# Mutations in a minibinder against a Flavobacteriales DUF6705 protein

The target was a DUF6705 domain-containing protein from Flavobacteriales.

Target sequence (possibly one domain of the protein): MKKVILITTLFVACLCKAQTYTLRTTGVKFPKDSYVKDTNNELPEYEGTWKGTWGGKMIYLTFKKIKYYNWFLNDRAYYRDMLIGKFKVLDQNNKILFDNTNVSDNDARIKGFGFMKTGGKYLLGYIDEDICYMNGRITIYFTDNTKKKLQWDFYEGDNLITPDCRYYKAKEFPQPLPKSIVLTKQ

Starting binder sequence: MKKIEPEDADIKDLFNLIIAYPKGTPSEKTKELLEEAFKIIMKNQGITKEEAEKQLEELKEEFEEELG

Co-folded model of the target and the binder:
């Protein structure tokens, strides 16, 4: 009786436990409520406020590591560690051009996908509902061993623009993010 | 800046919208956007919703091959 109770209890506990995977695990259909965890603490090195300049503009970009509840078409949901990014862009007169620093973490315009297989690069997505779902991909990587300089590359995606977009008839679409710059940790 | 007219949109454009920000429950505005994008893509490509969802899953698998 005691051994049967212990075996039954252990079996139920094993069935109820969420499985933990390392951050670089790919190609797996994760069971619901699994956790893709940053077990090697790779993401904290990117956290903080980063500054860059381009074209007379200045960006302050804040990266933060979060545990995110990831969905795809509502079929499966699992937790994963990822960076989120929020930013403020100023012109040469310190006038604010764009500022999403106060949005909730779930509404961050920049969200990480994961580390790429090569080049020491971390891949993020950009999507901005304030700019008609303007989107693209971002890669970041440290330029040297100090980890105080971050190469930023923004690859703007194709933007599906409909008449409901307030910029539909605009001669120039907003450009909130630099294409390629080096960011410096503050 | 790359604008896409609705008649030129394809399943990859929809994929880019969906995977960038998976989250718990989408807002009503986001649900409406995704529904309209699904309709446009299904019409443009002549496919069913089930086939579109299958293609999106295949694209997700291909995308994840770049990661690790």

All structures were predicted, and each outcome came from comparing modelled interfaces, so neither was measured.

1. K23I and E57K, made on the starting binder, had a positive predicted effect. Glu57 had only grazed the target, whereas Lys57 lay against target Phe72, Leu73 and Asp75. Its long aliphatic stem and positive tip plausibly suited this hydrophobic patch with an acidic edge. Ile23 made only marginal contacts and lacked the backbone hydrogen bond from Lys23 to target Tyr68. The two effects could not be separated, and the pair became the parent for further mutation.

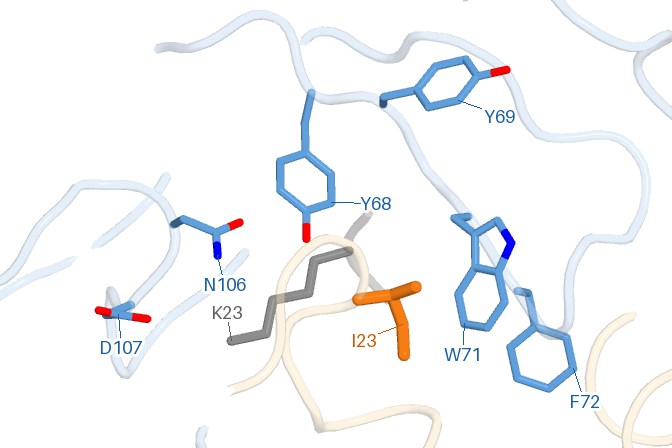
K23I near target Tyr68, Tyr69 and Trp71, with the old side chain gray, the new one orange and target residues blue. Dashes in these pictures mark polar contacts in a single prediction; a bond that most other predictions lack is treated as absent in the text.

2. I4L with I23L left predicted binding about the same. Leu4 lost the packing of Ile4 against target Asn159 and Leu160, as well as its backbone bond to target Ile161. Leu23 settled against target Tyr68 and Lys111, so a gain at one site may have offset a loss at the other. The parent was kept.

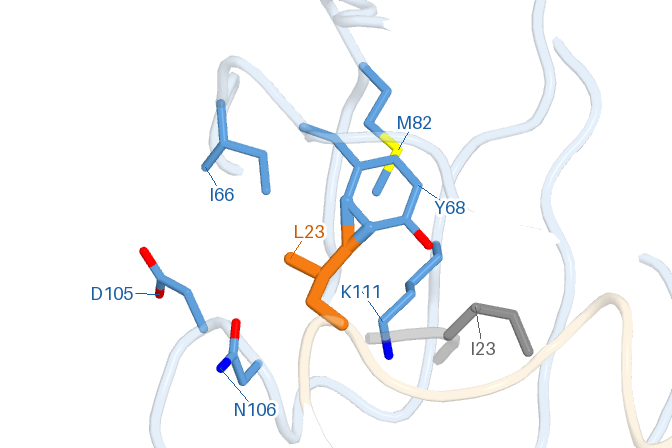
I23L near target Tyr68 and Lys111, with the old binder overlaid on the new pose.

3. With P22Q and K57F, computed binding went up, and both were carried forward. Phe57 met target Phe72, Leu73 and Asp75 as the lysine had, though an aromatic ring may have covered the hydrophobic part better. Gln22 brushed target Tyr68 and Trp71, where proline had held no stable contact. These modest differences did not show which mutation mattered.

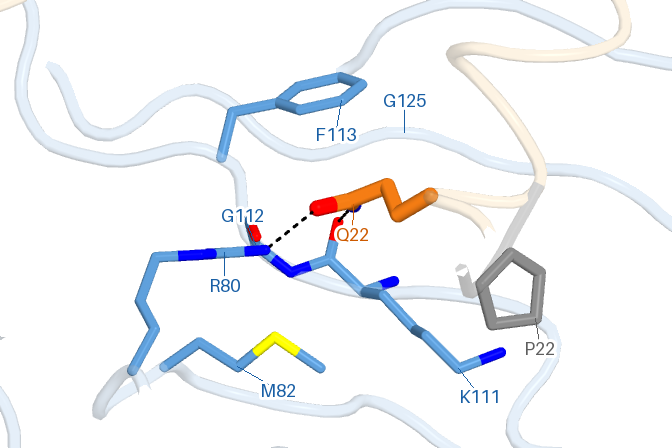
P22Q near target Arg80, Lys111 and Phe113, with the old binder overlaid on the new pose.

4. F57M and K60I gave a poorer predicted binder, which was dropped. Met57 still lay on target Phe72 and Leu73 but no longer reached Asp75, while Ile60 touched target Phe72 as Lys60 had. Binder Ile18 and Phe38 also came away from this patch. Hydrophobicity alone seemed insufficient here, and side-chain shape may have counted too.

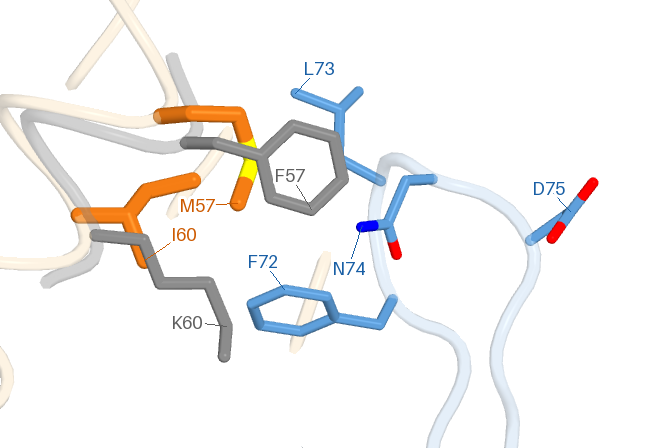
F57M and K60I beside target Phe72, Leu73 and Asp75.

5. L17R and I23V were predicted to be tolerated, with no clear gain. Arg17 hydrogen-bonded to the backbone of target Leu160, and the Val23 backbone paired with that of target Trp71, where both old residues had made only glancing contacts. Binder Ile4, however, lost its packing on target Leu160. New hydrogen bonds must repay the cost of displacing water, which may have limited their value. The parent stayed unchanged.

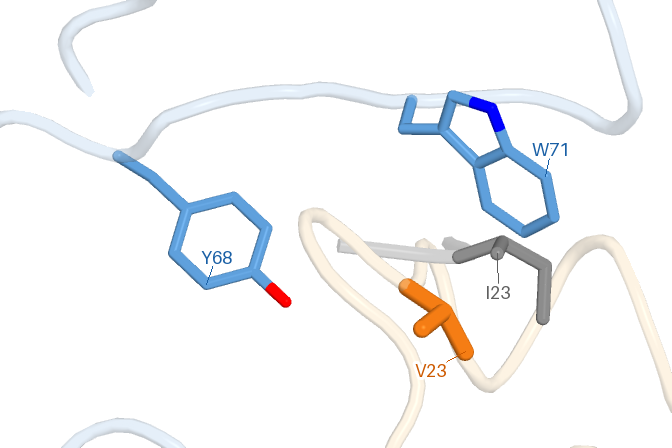
I23V beside target Tyr68 and Trp71.

6. After L56F and L67I, predicted binding was much weaker, and neither was kept. Leu67, near the binder's C terminus, had rested on target Phe113, Met116 and Leu123. The β-branched Ile67 held only Leu123 of these and touched Gly114 instead. Phe56 added target Phe72 to the existing Leu73 contact, but binder Ile18 lost its own contact with Phe72. Either mutation could have disturbed the fit.

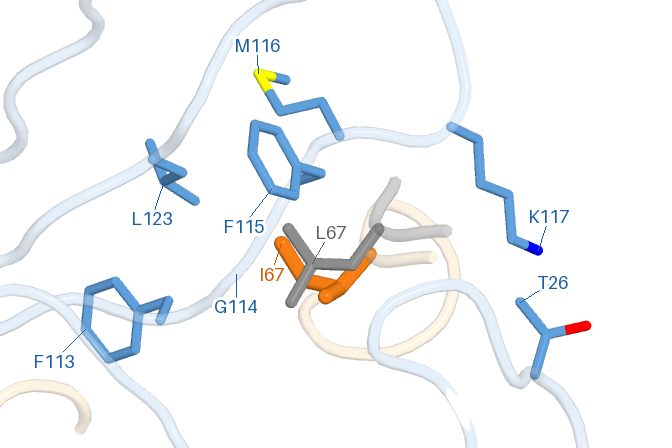
L67I among target Phe113, Gly114, Met116 and Leu123.

7. Y21M together with L56F had a roughly neutral predicted effect, so the parent was retained. Tyr21 had leaned on target Ile127 and Tyr133, whereas Met21 only skimmed Ile127. Phe56 had no lasting target contact this time. The contacts did not explain why these losses cost so little, but the tolerance of L56F here pointed to L67I as the likelier problem in design 6.

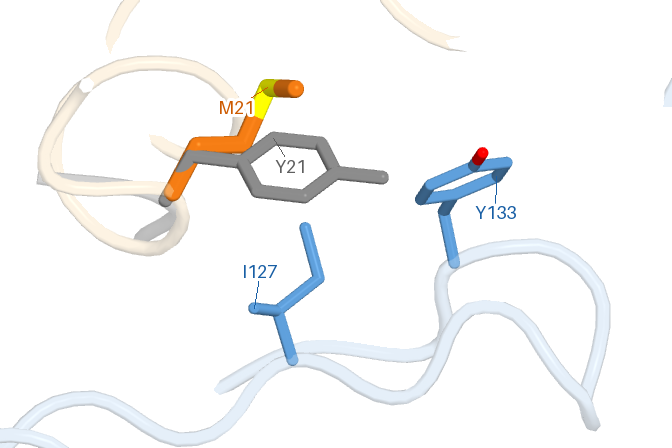
Y21M beside target Ile127 and Tyr133.

8. The combination of I4V and A20N was predicted to be advantageous and became the parent. Val4 gave up packing on target Leu160 but preserved the backbone bonds to target Asn159 and Ile161, consistent with the preference of β-branched residues for an extended chain. Asn20, in the first helix, reached target Tyr126 as well as the Ile127 that alanine had touched. A salt bridge also appeared between binder Lys2 and target Asp158.

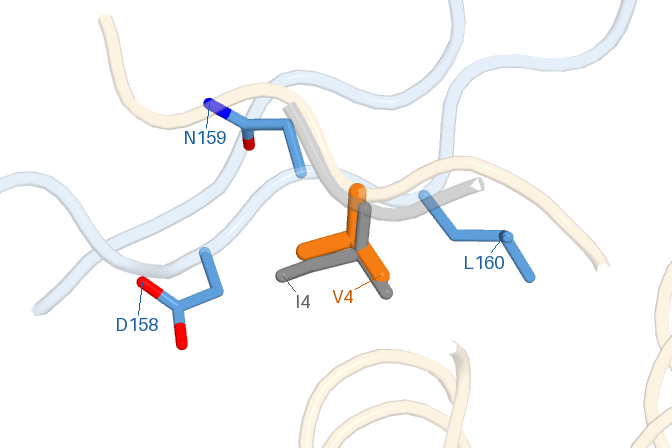
I4V alongside target Asp158, Asn159 and Leu160.

9. E65Y and L67A sent computed binding sharply down and were discarded. Ala67 made a backbone bond to target Met116 but lost the leucine's packing on target Phe113 and Leu123. Tyr65 sat loosely on the surface, without the backbone bond from Glu65 to target Lys117. Together with design 6, this suggested that leucine's reach and shape mattered at position 67, although it was never changed alone.

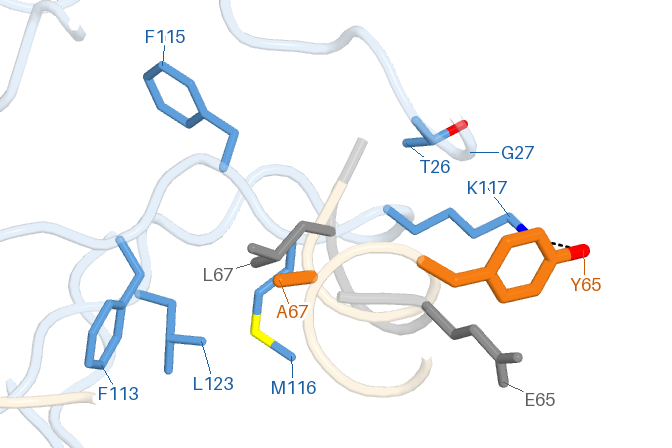
L67A and E65Y near target Phe113, Met116, Lys117 and Leu123.

10. For Q22P with G68N, the predicted effect was negative, and the parent stood. Gln22 had lain loosely by target Trp71, Arg80 and Phe113, while Pro22 sat against target Asp107 and Ile127. Asn68 traded the glycine's backbone bond to target Phe115 for one to target Gly27. Binder Phe15 and Ile18 lost contact with target Phe72 and Leu73, respectively, so the new contacts may have come at the expense of the hydrophobic patch.

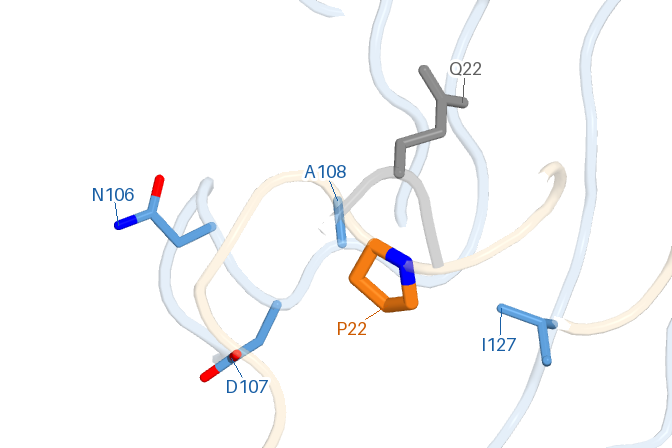
Q22P near target Asp107 and Ile127, with the old binder overlaid on the new pose.

11. Predicted binding was weaker with K3L and K60Q, which were not carried forward. Leu3 touched target Ile161 and Phe173 but lost the lysine's packing on target Tyr168 and its hydrogen bond to that residue's backbone, a bond no leucine side chain can make. Gln60 stayed on target Phe72, though binder Phe15 left it. Both mutations removed a positive charge, and either could have been responsible.

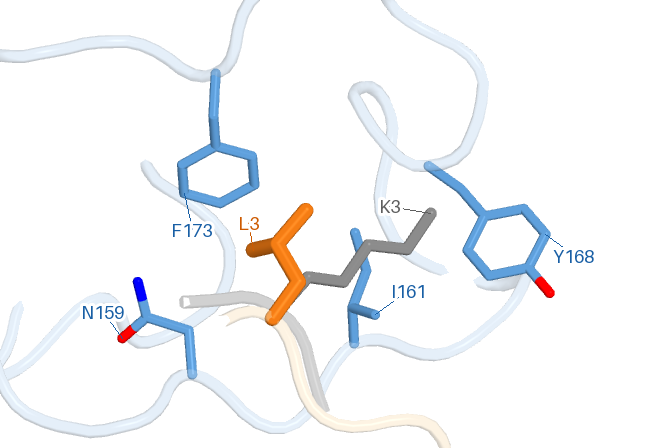
K3L among target Ile161, Tyr168 and Phe173.

12. D13L and T25G produced a better predicted binder, which became the parent. Asp13, in the first helix, had sat close to the like charge of target Asp158. Leu13 removed that pairing and nestled against target Leu160, a plausible double benefit. Gly25 lost the backbone bond from Thr25 to target Asn106 and only brushed target Trp71, but a more flexible loop may also have contributed.

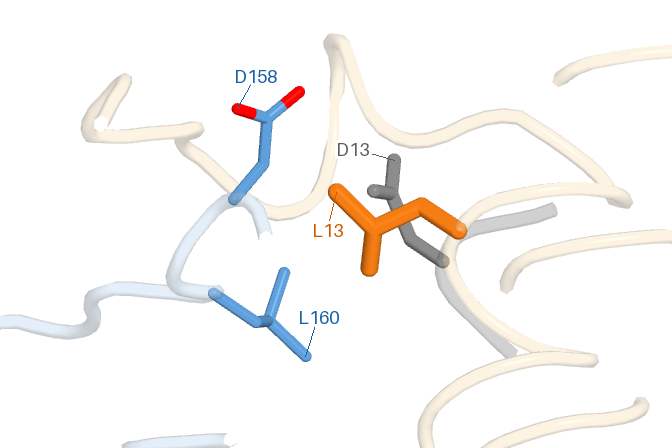
D13L beside target Asp158 and Leu160.

13. I23G and T30A made predicted binding stronger, and both were kept. Ile23 had hardly engaged the target, whereas Gly23 formed a backbone bond with target Trp71. Ala30, in the second helix, met target Tyr133, where threonine had found no steady partner. Val23 had made the same kind of bond without a net gain in design 5, so glycine's conformational freedom or the close fit of alanine may have made the difference.

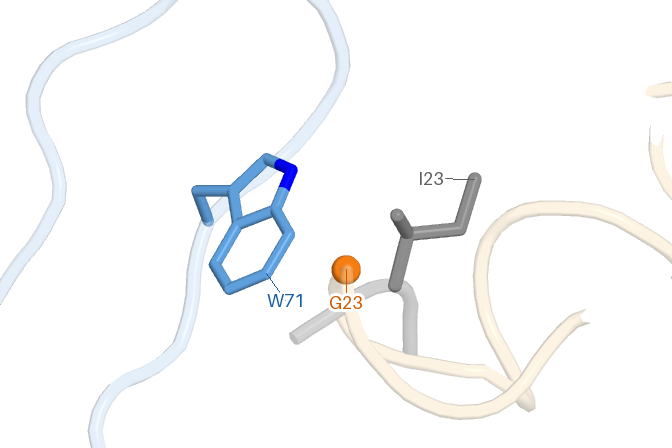
I23G beside target Trp71.

14. Q22P and F57E, both returns to starting residues, were predicted to be severely damaging. In the parent, Gln22 now hydrogen-bonded to target Arg80 and the backbones of Trp71, Lys111 and Gly112, and rested on Phe113. Proline, which has no hydrogen-bond donor, merely touched target Lys111. Glu57 stayed on target Phe72 and Leu73 but placed a negative charge near Asp75. Lost bonds and repulsion probably both contributed, and the parent was retained.

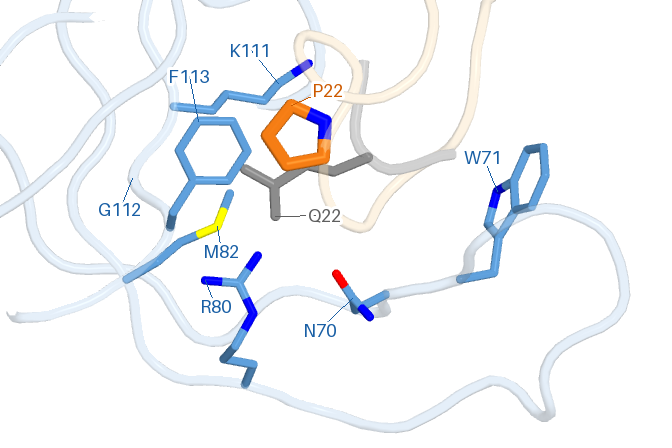
Q22P among target Trp71, Arg80, Lys111, Gly112 and Phe113.

15. With K3R and P6L, computed binding went up, and the pair was adopted. In the parent, Lys3 had packed only against target Ile161. Arg3 kept that contact, reached target Phe173 and hydrogen-bonded to the backbone of target Ala170, combining packing and polar bonding as Leu3 could not. Leu6 lay on target Leu160 just as proline had. The clearer contact change was at position 3, but neither mutation was tested alone.

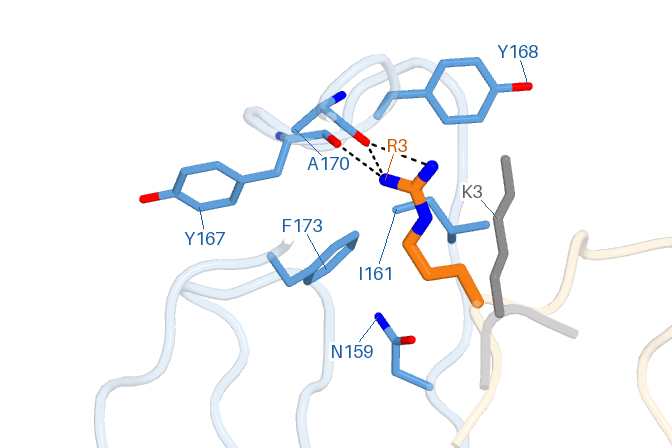
K3R among target Ile161, Ala170 and Phe173.

Design 15 was the best overall, a far better predicted binder than the start, with a confidently modelled interface. It carried K3R, I4V, P6L, D13L, A20N, P22Q, K23G, T25G, T30A and E57F.

Final binder sequence: MKRVELEDADIKLLFNLIINYQGGGPSEKAKELLEEAFKIIMKNQGITKEEAEKQLFELKEEFEEELG

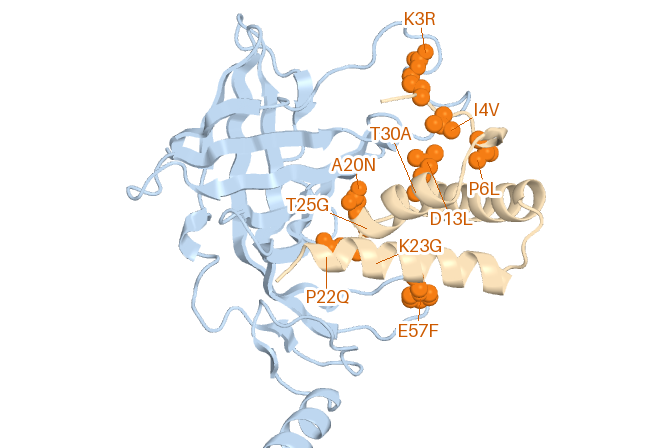
The final complex, with the target pale blue, the binder pale orange and side chains that differ from the start as orange spheres.

Because mutations came in pairs, the preferences at single positions were inferred. The predictions favored covering target Phe72 and Leu73 with an aromatic residue at binder position 57, supported by Phe15, Ile18, Ile19, Leu56 and Lys60. They also favored leucine at position 67, against target Phe113 and Leu123, followed by glycine. Along target residues 158–161, they favored backbone pairing from a β-branched residue at binder position 4, a long hydrogen-bond donor such as arginine at 3, and hydrophobic side chains at 6 and 13. Around the end of the first helix, the preferred binder had amide side chains at 20 and 22 for hydrogen bonding and glycines at 23 and 25, with a small residue at 30 facing target Tyr133.

The predictions disfavored acidic residues at binder positions 13 and 57, near target Asp158 and Asp75, as well as proline at 22 and a shorter or β-branched residue at 67. Both designs that replaced binder Lys60 were also poorer predicted binders.